Changes to an antibody Fv against the acetolactate synthase small subunit

The target was the bacterial acetolactate synthase small subunit: MTGSANDKITPKGFMALRLTVNNHPGVMSHVCGLFARRAFNVEGILVTPQQGGDTSRIWLVVNADARLGQMIRQVRKLYDVLEVLAFEADESSLERMDECMAGWEQAGPCAEIGA

The starting Fv, with each chain numbered sequentially, was: VH: EVQLQESGPSLVKPSQTLSLTCSVTGDSITRDYWSWIRKFPGNKLEYMGYIDSSGSAAYHPSLKSRISITRDTSKNQYYLQLNSVTTEDTATYYCASGQGDVWGAGTTVTVSS VL: DIVLTQSPATLSVTPGDSVSLSCRASQSVFGLLHWYQQKSHESPRLLIKYADDRASGIPSRFSGSGSGTDFTLSINSVETEDFGMYFCQQLLNGHPTFGGGTKLEIK

A model of the two together, with the target as the first chain:
């Protein structure tokens, strides 16, 4: 059964959103809340401070979805969000993130990368 | 109101470096990413690269070996440097906001002897 | 590179006609697609963001639709100021690319 575009050969893919945000209390909660209100699962999240500590970079891994442009538009309306970029990701991207962080149990996260 | 303005030479000799400046007023260049785009004769647009809010740059793969995008936050300017130019680099060069809603007027650069 | 193929290359119409311009991506871009207008001697003007979101100040006769690989810019009742070039741009992977453009000209 070849079905609709959803059935045919839709890749099981993810998207990585890279946000730059002001480092204010509650920013992460507001971002995640937008996704939750739209029934949009966040499959991965990593937040790291930027140089100087005034801003943070948020990586969000979400399922590939036709509504992504609409979501980016809403995220950009948040006062503390300075920048949003979108990248293709896949299941192996999430696995590598998990493996990187699991290294904490040994020599530290992503130890072989020179962190 | 955000405004962008390109400046730099209109004529560059082959093998030299093309250097352009984008002056931004009405917003801080640390609030978004900012682009360089060029339009070749024949109406073909090429996205050259961007500089993000942290000052890190990303480039079109075909240009990666000879392009550099940098900034000076105290002047609210960002820069394009394109090394080893040829006549095929003749184009109108634009700076633009990352969202594409604001563009400079463009500056035409001719690469010729 | 994600290749964007615009068709037709040229579209000749009379003011008042309604038209559709096509942009097809070589892979899914998930609605991360902008449309621009560029008239002679002007910079590109953003018309549509994210496939279907009309940019600030753009007349309602312009609309965008589509997702995945197939996108359409529609102009209801073309006006004389609408003639010029139209480009689509995809925004995926920090590596945006543009379509080759459609020239909208008076018949």
């Amino acid at each position: 059964m070849t079905g609709s575009a959803n059935d045919k050969i839709t890749p099981k893919g993810f998207m990585a959103l890279r946000l730059t945000v002001n480092n204010h209390p509650g920013v992460m909660s507001h971002v995640c809340g937008l996704f939750a209100r739209r029934a949009f699962n966040v499959e991965g999240i990593l937040v790291t401070p930027q140089q100087g500590g005034d801003t943070s970079r948020i990586w969000l891994v979400v399922n590939a979805d036709a509504r992504l442009g609409q979501m980016i538009r809403q995220v950009r309306k948040l006062y503390d969000v300075l920048e949003v970029l979108a990248f293709e990701a896949d299941e192996s991207s999430l696995e590598r993130m998990d493996e990187c962080m699991a290294g904490w149990e040994q020599a530290g996260p992503c130890a072989e990368i020179g962190a | 109101e955000v405004q962008l303005q390109e400046s730099g030479p209109s004529l560059v000799k082959p093998s030299q470096t093309l250097s352009l400046t984008c002056s931004v007023t009405g917003d801080s260049i640390t609030r978004d990413y900012w682009s360089w785009i060029r339009k070749f004769p024949g109406n073909k647009l090429e996205y050259m690269g961007y500089i993000d809010s942290s000052g890190s740059a990303a480039y079109h793969p075909s240009l990666k070996s000879r392009i550099s995008i940098t900034r000076d936050t105290s002047k609210n300017q960002y820069y394009l440097q394109l090394n080893s130019v040829t006549t095929e680099d003749t184009a109108t060069y634009y700076c633009a906001s990352g969202q594409g809603d604001v563009w400079g007027a463009g500056t035409t650069v001719t690469v010729s002897s | 590179d994600i290749v964007l193929t615009q068709s037709p290359a040229t579209l000749s119409v009379t003011p008042g006609d309604s038209v559709s311009l096509s942009c097809r991506a070589s892979q899914s871009v998930f609605g991360l697609l902008h449309w621009y207008q560029q008239k002679s001697h002007e910079s590109p003007r953003l018309l549509i963001k994210y496939a279907d979101d009309r940019a600030s100040g753009i007349p309602s006769r312009f609309s965008g639709s589509g997702s995945g690989t197939d996108f359409t810019l529609s102009i209801n009742s073309v006006e004389t100021e609408d003639f010029g070039m139209y480009f689509c741009q995809q925004l995926l992977n920090g590596h945006p690319t543009f379509g080759g453009g459609t020239k909208l000209e008076i018949k």

Nothing was measured in a lab, and every structure and outcome here is a computed prediction.

The first candidate carried heavy Y33->R in CDR-H1, where the tyrosine had rested against target E83 and L85. The prediction was no gain and no loss, so the starting design remained the template. The arginine kept the contact with target L85 and formed a salt bridge with E83, but it sat near the target's positive R18, and heavy D32 lost its salt bridge to target R76. These electrostatic effects may have cancelled.

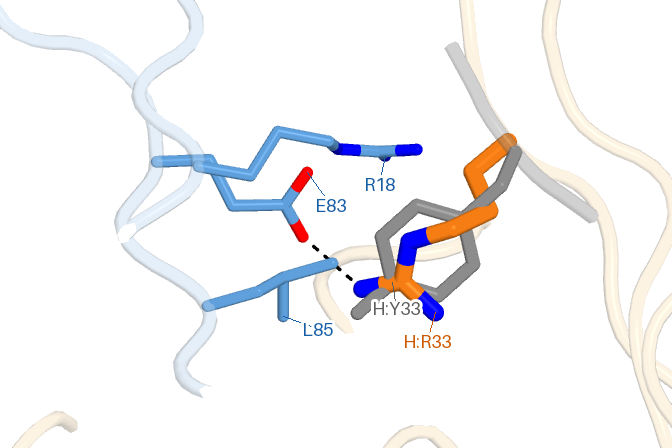
Heavy Y33->R with the old binder laid onto the new pose, showing the old side chain in gray, the new one in orange and target R18, E83 and L85 in blue. Each close-up shows one of several predicted models, with close polar atoms joined by dashes; the text counts only contacts that most of the models share.

Light F30->V changed a CDR-L1 phenylalanine that lay against target M15 and A64. Relative to the template, it made the Fv a better predicted binder, and it was carried forward. The valine kept both contacts and added target D65 and A66, suggesting that a compact side chain fitted this loop more closely than a ring. Light N93 also shifted its contacts from target E88 toward L85 and A86, and heavy Y33 gained a backbone hydrogen bond to target E83.

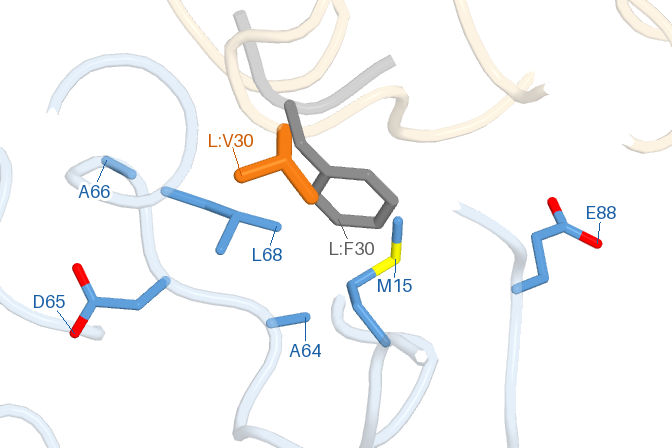
Light F30->V beside target M15, A64, D65 and A66.

The next candidate combined light L32->Q, D53->P and N93->Y. The leucine had touched target I72, the aspartate had formed a salt bridge with target R73, and the asparagine had hydrogen-bonded to the backbone of target A86, between L85 and F87. This form was predicted to perform far worse than the template and was dropped. It could not be placed reliably on the target, so there were no new contacts to read and no single change could be blamed.

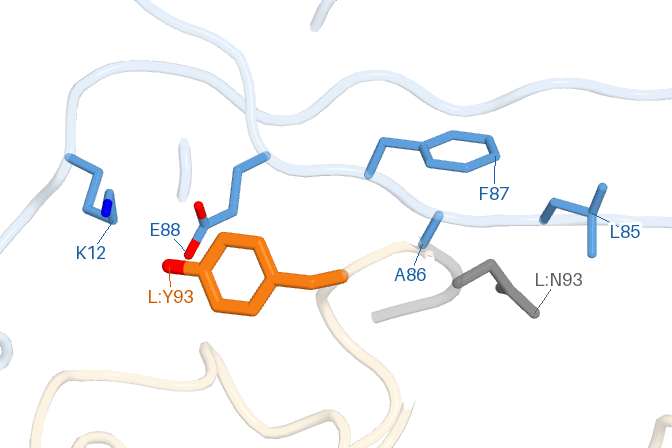
Light N93->Y, laid onto the earlier design's pose, near target L85, A86, F87 and E88.

Light L92->I altered a CDR-L3 leucine in contact with target M15, F87 and E88. The computed result was likely on par with the template, which stayed as it was. Isoleucine met the same residues, so this largely nonpolar patch appeared to accept either branching pattern. Heavy Y33 lost its backbone hydrogen bond to target E83 without evident cost.

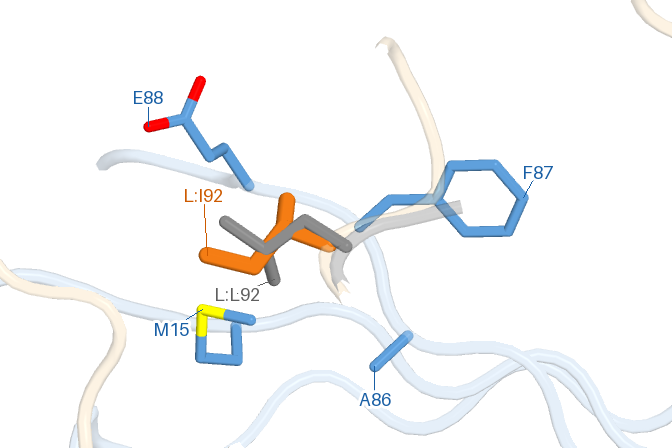
Light L92->I with target M15, A86, F87 and E88.

Heavy Y50->V came together with light L32->N and light Y50->L. Heavy Y50 had leaned on target L85, light L32 on target I72, and light Y50 on the target helix at G69, I72 and R73. Predicted association was strongly disfavored relative to the template, and the changes were discarded. No dependable binding arrangement emerged. Removing two rings while making a nonpolar contact polar may have stripped away too much packing, but the effects could not be separated.

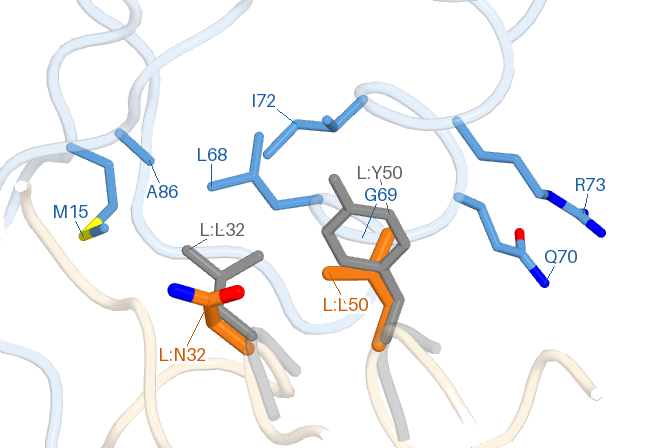
Light Y50->L and L32->N, laid onto the earlier design's pose, near target G69, I72 and R73.

Light G94->D put an acidic side chain on a CDR-L3 position that had only grazed target A86 and F87. The variant was no different from the template in predicted binding and was not kept. The aspartate merely brushed target F87, probably too far toward the rim for its charge to matter.

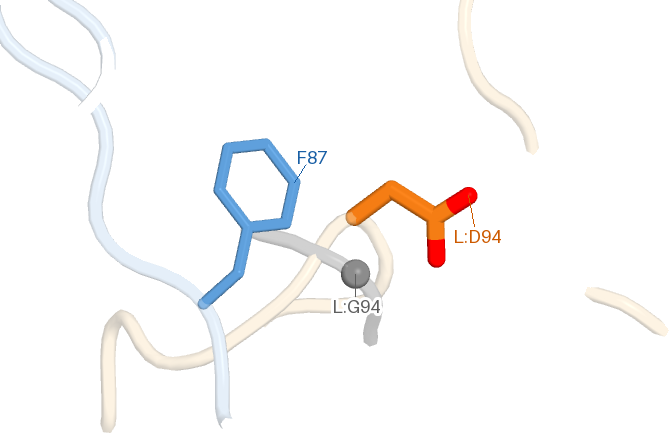
Light G94->D next to target F87.

Another candidate joined heavy Q99->G with light V30->F and G94->N. The CDR-H3 glutamine had lain against target R76 and hydrogen-bonded to it, the valine had covered target M15 and A64 through A66, and the glycine had skimmed target A86 and F87. This variant was one to drop, as it was predicted to bind worse. The pose shifted, heavy G99 had no stable contact, and light F30 reached only target M15 and A64, although light N94 met target L85 and F87. Undoing the earlier valine gain plausibly contributed, as might the loss of both the heavy Q99 and D32 links to target R76.

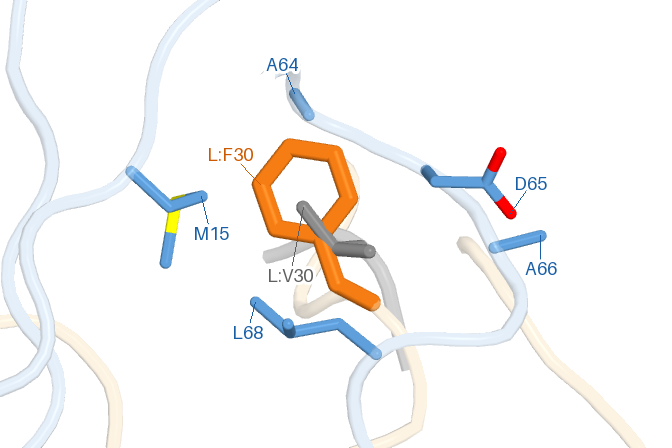
Light V30->F beside target M15, A64, D65 and A66.

Light L32->W enlarged the CDR-L1 residue that sat against target I72. It made the Fv a far poorer predicted binder than the template and was rejected. The tryptophan touched target I72 and A86, but light V30 lost target A64, and heavy Y33 and S53 lost hydrogen bonds to target E83 and T20, respectively. The bulky ring probably acted as a wedge between the target's helix and strand, disturbing contacts on both antibody chains.

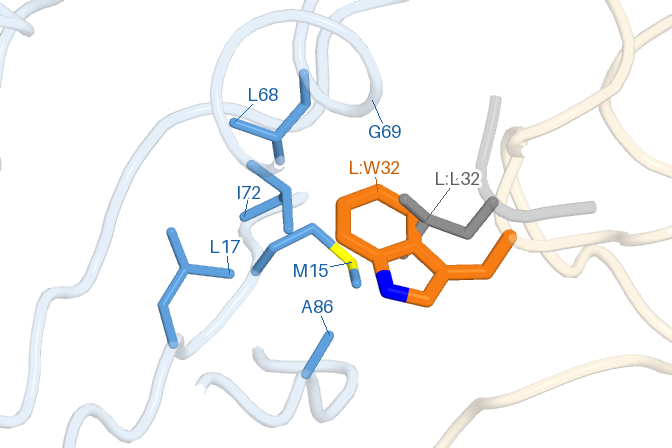
Light L32->W among target M15, L68, I72 and A86.

Heavy G98->S and D101->E were then tried with light L92->I. Neither CDR-H3 residue had held a lasting target contact, while the leucine had touched target M15, F87 and E88. This form performed better than the template in the prediction, and all three changes were carried forward. The serine just reached target R76, the glutamate still had no steady partner on the target, and the isoleucine kept the leucine's contacts. The contacts did not explain the gain. Since light L92->I had been neutral alone, the heavy changes or the combination presumably mattered, perhaps through the shape of CDR-H3.

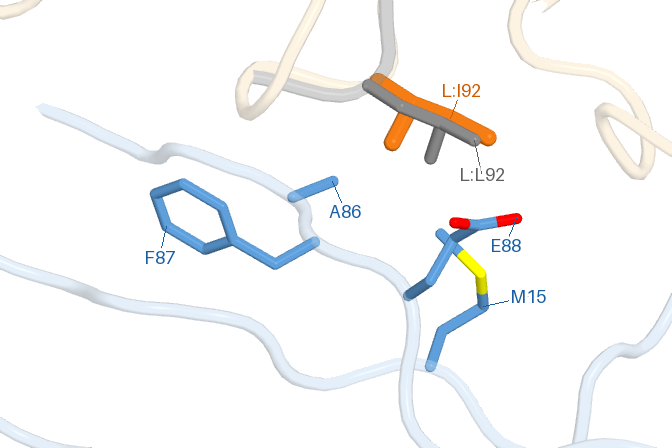
Light L92->I against target M15, A86, F87 and E88.

Heavy D52->Y replaced a CDR-H2 aspartate that formed a salt bridge with target R18 while lying near the like-charged target E83. The modelled Fv was likely a poorer binder than the template, and the change was left out. The tyrosine spread over target R18, E83 and L85, but the salt bridge was gone, as was a hydrogen bond from light N93 to target A86. Charge pairing seemed to be worth more here than added surface.

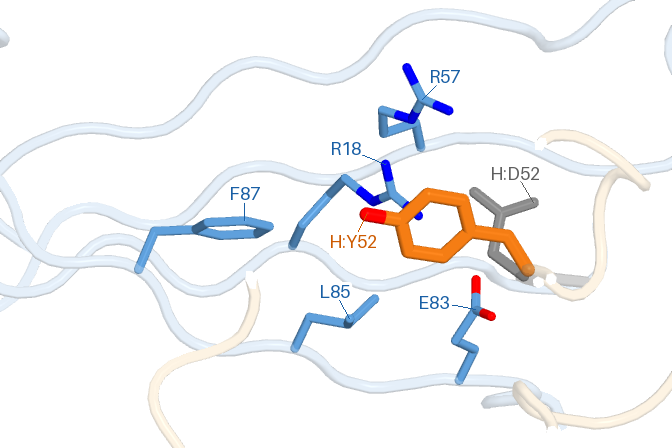
Heavy D52->Y with target R18, R57, E83 and L85.

Heavy S54->R was combined with light Y50->W and G94->N. The serine had lightly touched target Q50 and R57, the tyrosine had rested on target G69 and I72, and the glycine had grazed target A86 and F87. Computed association was on par with the template, so none was adopted. The arginine lay along target Q50 and R57 and hydrogen-bonded to target T55, and the tryptophan kept the helix contacts. The asparagine met target F87 and bonded to the backbone of E88. Repulsion between the new arginine and target R57 may have offset these additions.

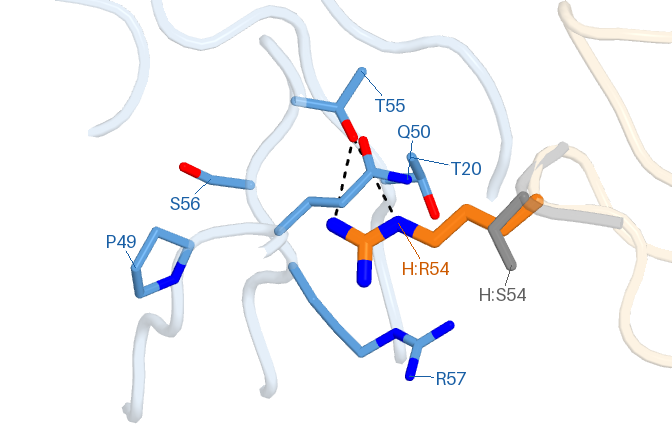
Heavy S54->R near target Q50, T55 and R57.

Light H95->K changed a CDR-L3 histidine with no consistent target contact. In predicted binding the variant did not differ from the template, which was retained. The lysine formed a salt bridge with target E88. Such a pair may yield little when it ties down a flexible side chain and competes with water.

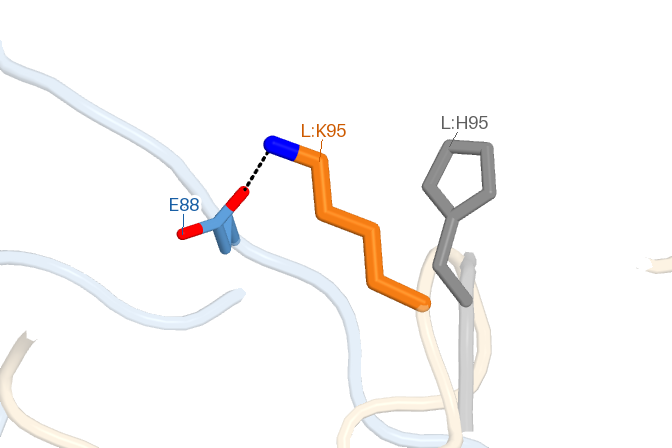
Light H95->K beside target E88.

Light G94->D was tried again on the updated template, where the glycine still only skirted target A86 and F87. It brought neither predicted gain nor loss and was set aside. The aspartate made slight contact with target F87. Neighboring light N93 gained hydrogen bonds to target E88 while giving up one to A86 and its contact with L85, and light I92 lost target E88, apparently an even exchange.

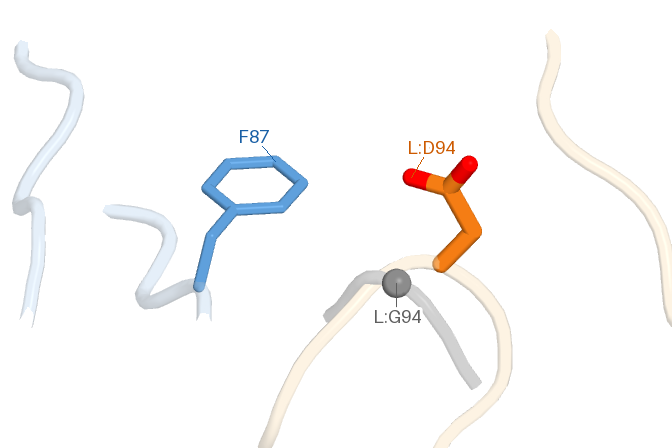
Light G94->D alongside target F87.

Light N93->I removed an amide from a residue that touched target L85 and F87 and bonded to the backbone of target A86 through both its side chain and its main chain. The change gave a binder predicted to be equivalent to the template and was not taken up. Isoleucine preserved the packing and the main-chain bond, while light L32 picked up target L68 and light H95 picked up target E88. The side-chain hydrogen bond therefore looked replaceable.

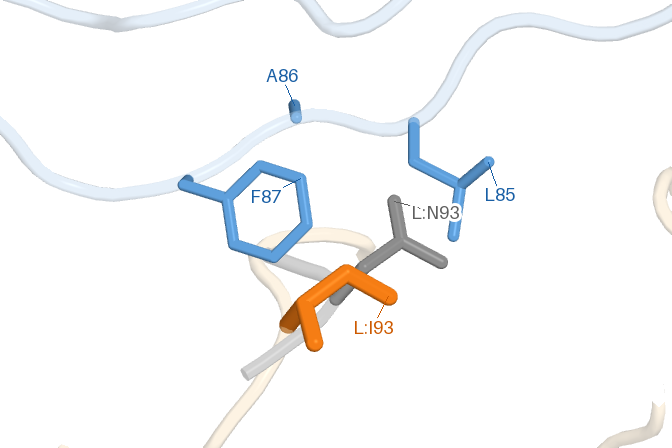
Light N93->I with target L85, A86 and F87.

Heavy R31->Y and Y33->S were made together with light L32->V. The arginine had lain on target L82, the tyrosine had covered target L85 and made a backbone hydrogen bond to E83, and the leucine had contacted target I72. This form was predicted to perform far worse than the template and was abandoned. Heavy Y31 still met target L82, and heavy S33 bonded to target E83 but no longer reached L85. Light V32 scarcely reached target I72, and heavy D32 lost its salt bridge to target R76. Thinner packing on both strand and helix was a plausible cause, though no change was isolated.

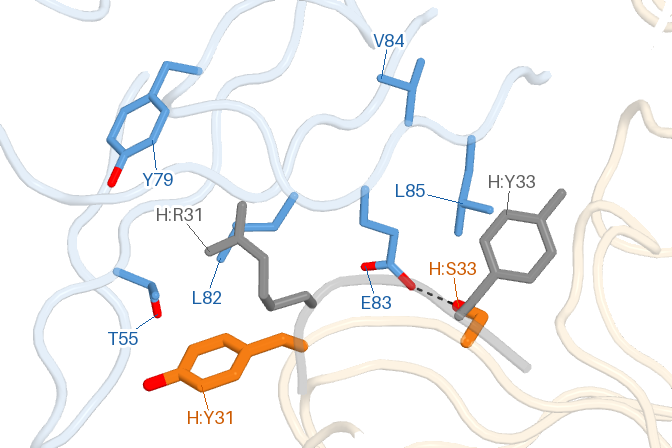
Heavy Y33->S and R31->Y near target Y79, L82, E83 and L85.

Heavy Y33->L changed only the tyrosine that contacted target L85 and bonded through the backbone to target E83. By prediction it was likely a poorer binder than the template, so the tyrosine stayed. Leucine kept target L85 but lost the hydrogen bond, and heavy R31, D32 and S53 lost contacts with target L82, R76 and E83, respectively. Because arginine had been tolerated earlier, this position may need a long residue that engages both target L85 and E83.

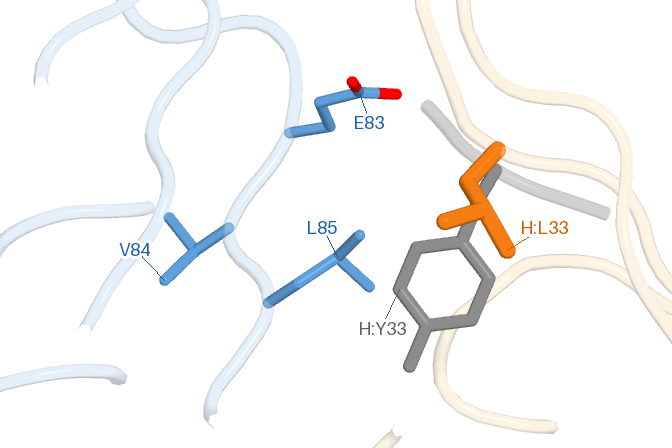
Heavy Y33->L beside target E83, V84 and L85.

Heavy R31->S shortened the CDR-H1 residue that lay against target L82. The variant was a weaker predicted binder than the template and was not retained. Serine only brushed target L82 and E83, and no other contacts changed. The arginine had probably served through its long hydrocarbon stem, which could cover a leucine as serine could not.

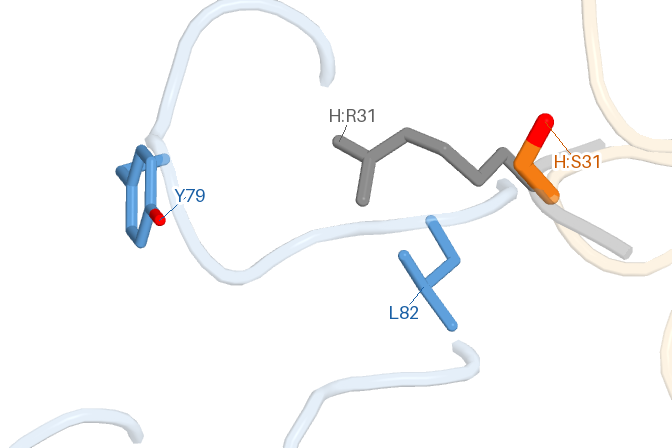
Heavy R31->S with target Y79 and L82.

The best design overall carried light F30->V and L92->I with heavy G98->S and D101->E. It was predicted to bind far better than the starting Fv, although confidence in its modelled interface was only moderate.

Its sequence was: VH: EVQLQESGPSLVKPSQTLSLTCSVTGDSITRDYWSWIRKFPGNKLEYMGYIDSSGSAAYHPSLKSRISITRDTSKNQYYLQLNSVTTEDTATYYCASSQGEVWGAGTTVTVSS VL: DIVLTQSPATLSVTPGDSVSLSCRASQSVVGLLHWYQQKSHESPRLLIKYADDRASGIPSRFSGSGSGTDFTLSINSVETEDFGMYFCQQLINGHPTFGGGTKLEIK

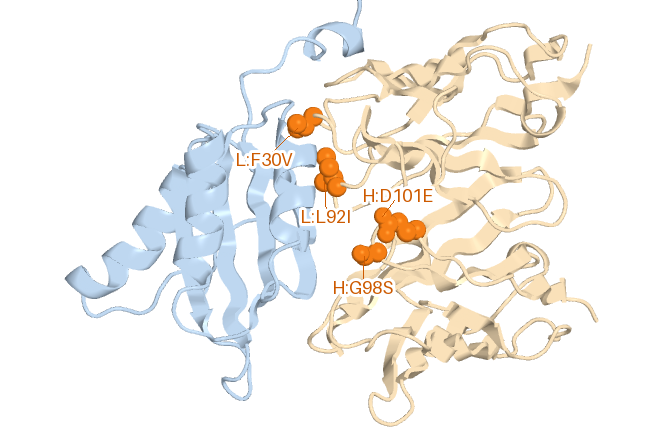
The whole final complex, with the target in pale blue, the binder in pale orange and the side chains that differ from the start as orange spheres.

On the light chain, the predictions favored closely fitted nonpolar side chains. These were a compact valine at light 30 against target M15 and the A64 loop, leucine at light 32 against target I72, and leucine or isoleucine at light 92 over target M15 and F87. Light 93 paired its backbone with target A86 as either asparagine or isoleucine. An aromatic ring at light 50 and an aspartate at light 53 met the target helix from G69 to R73, though neither position was changed alone.

On the heavy chain, they favored a long side chain at 31 over target L82, tyrosine or arginine at 33 across target E83 and L85, and an acid at 52 facing target R18. Heavy Y50 and S53 added contacts to target L85 and E83, and heavy D32 and Q99 held target R76. Heavy S98 and E101 were supported only as part of a combination.

The predictions argued against shortening heavy 31 or 33, trading the charge at heavy 52 for a ring, or restoring phenylalanine at light 30. Light 32 called for the most caution, since every candidate that changed it fared far worse, although only tryptophan was tested alone. Extra polar contacts from heavy 54, light 94 and light 95 brought no predicted benefit, so fit at the existing contacts appeared to count for more than new bonds at the rim.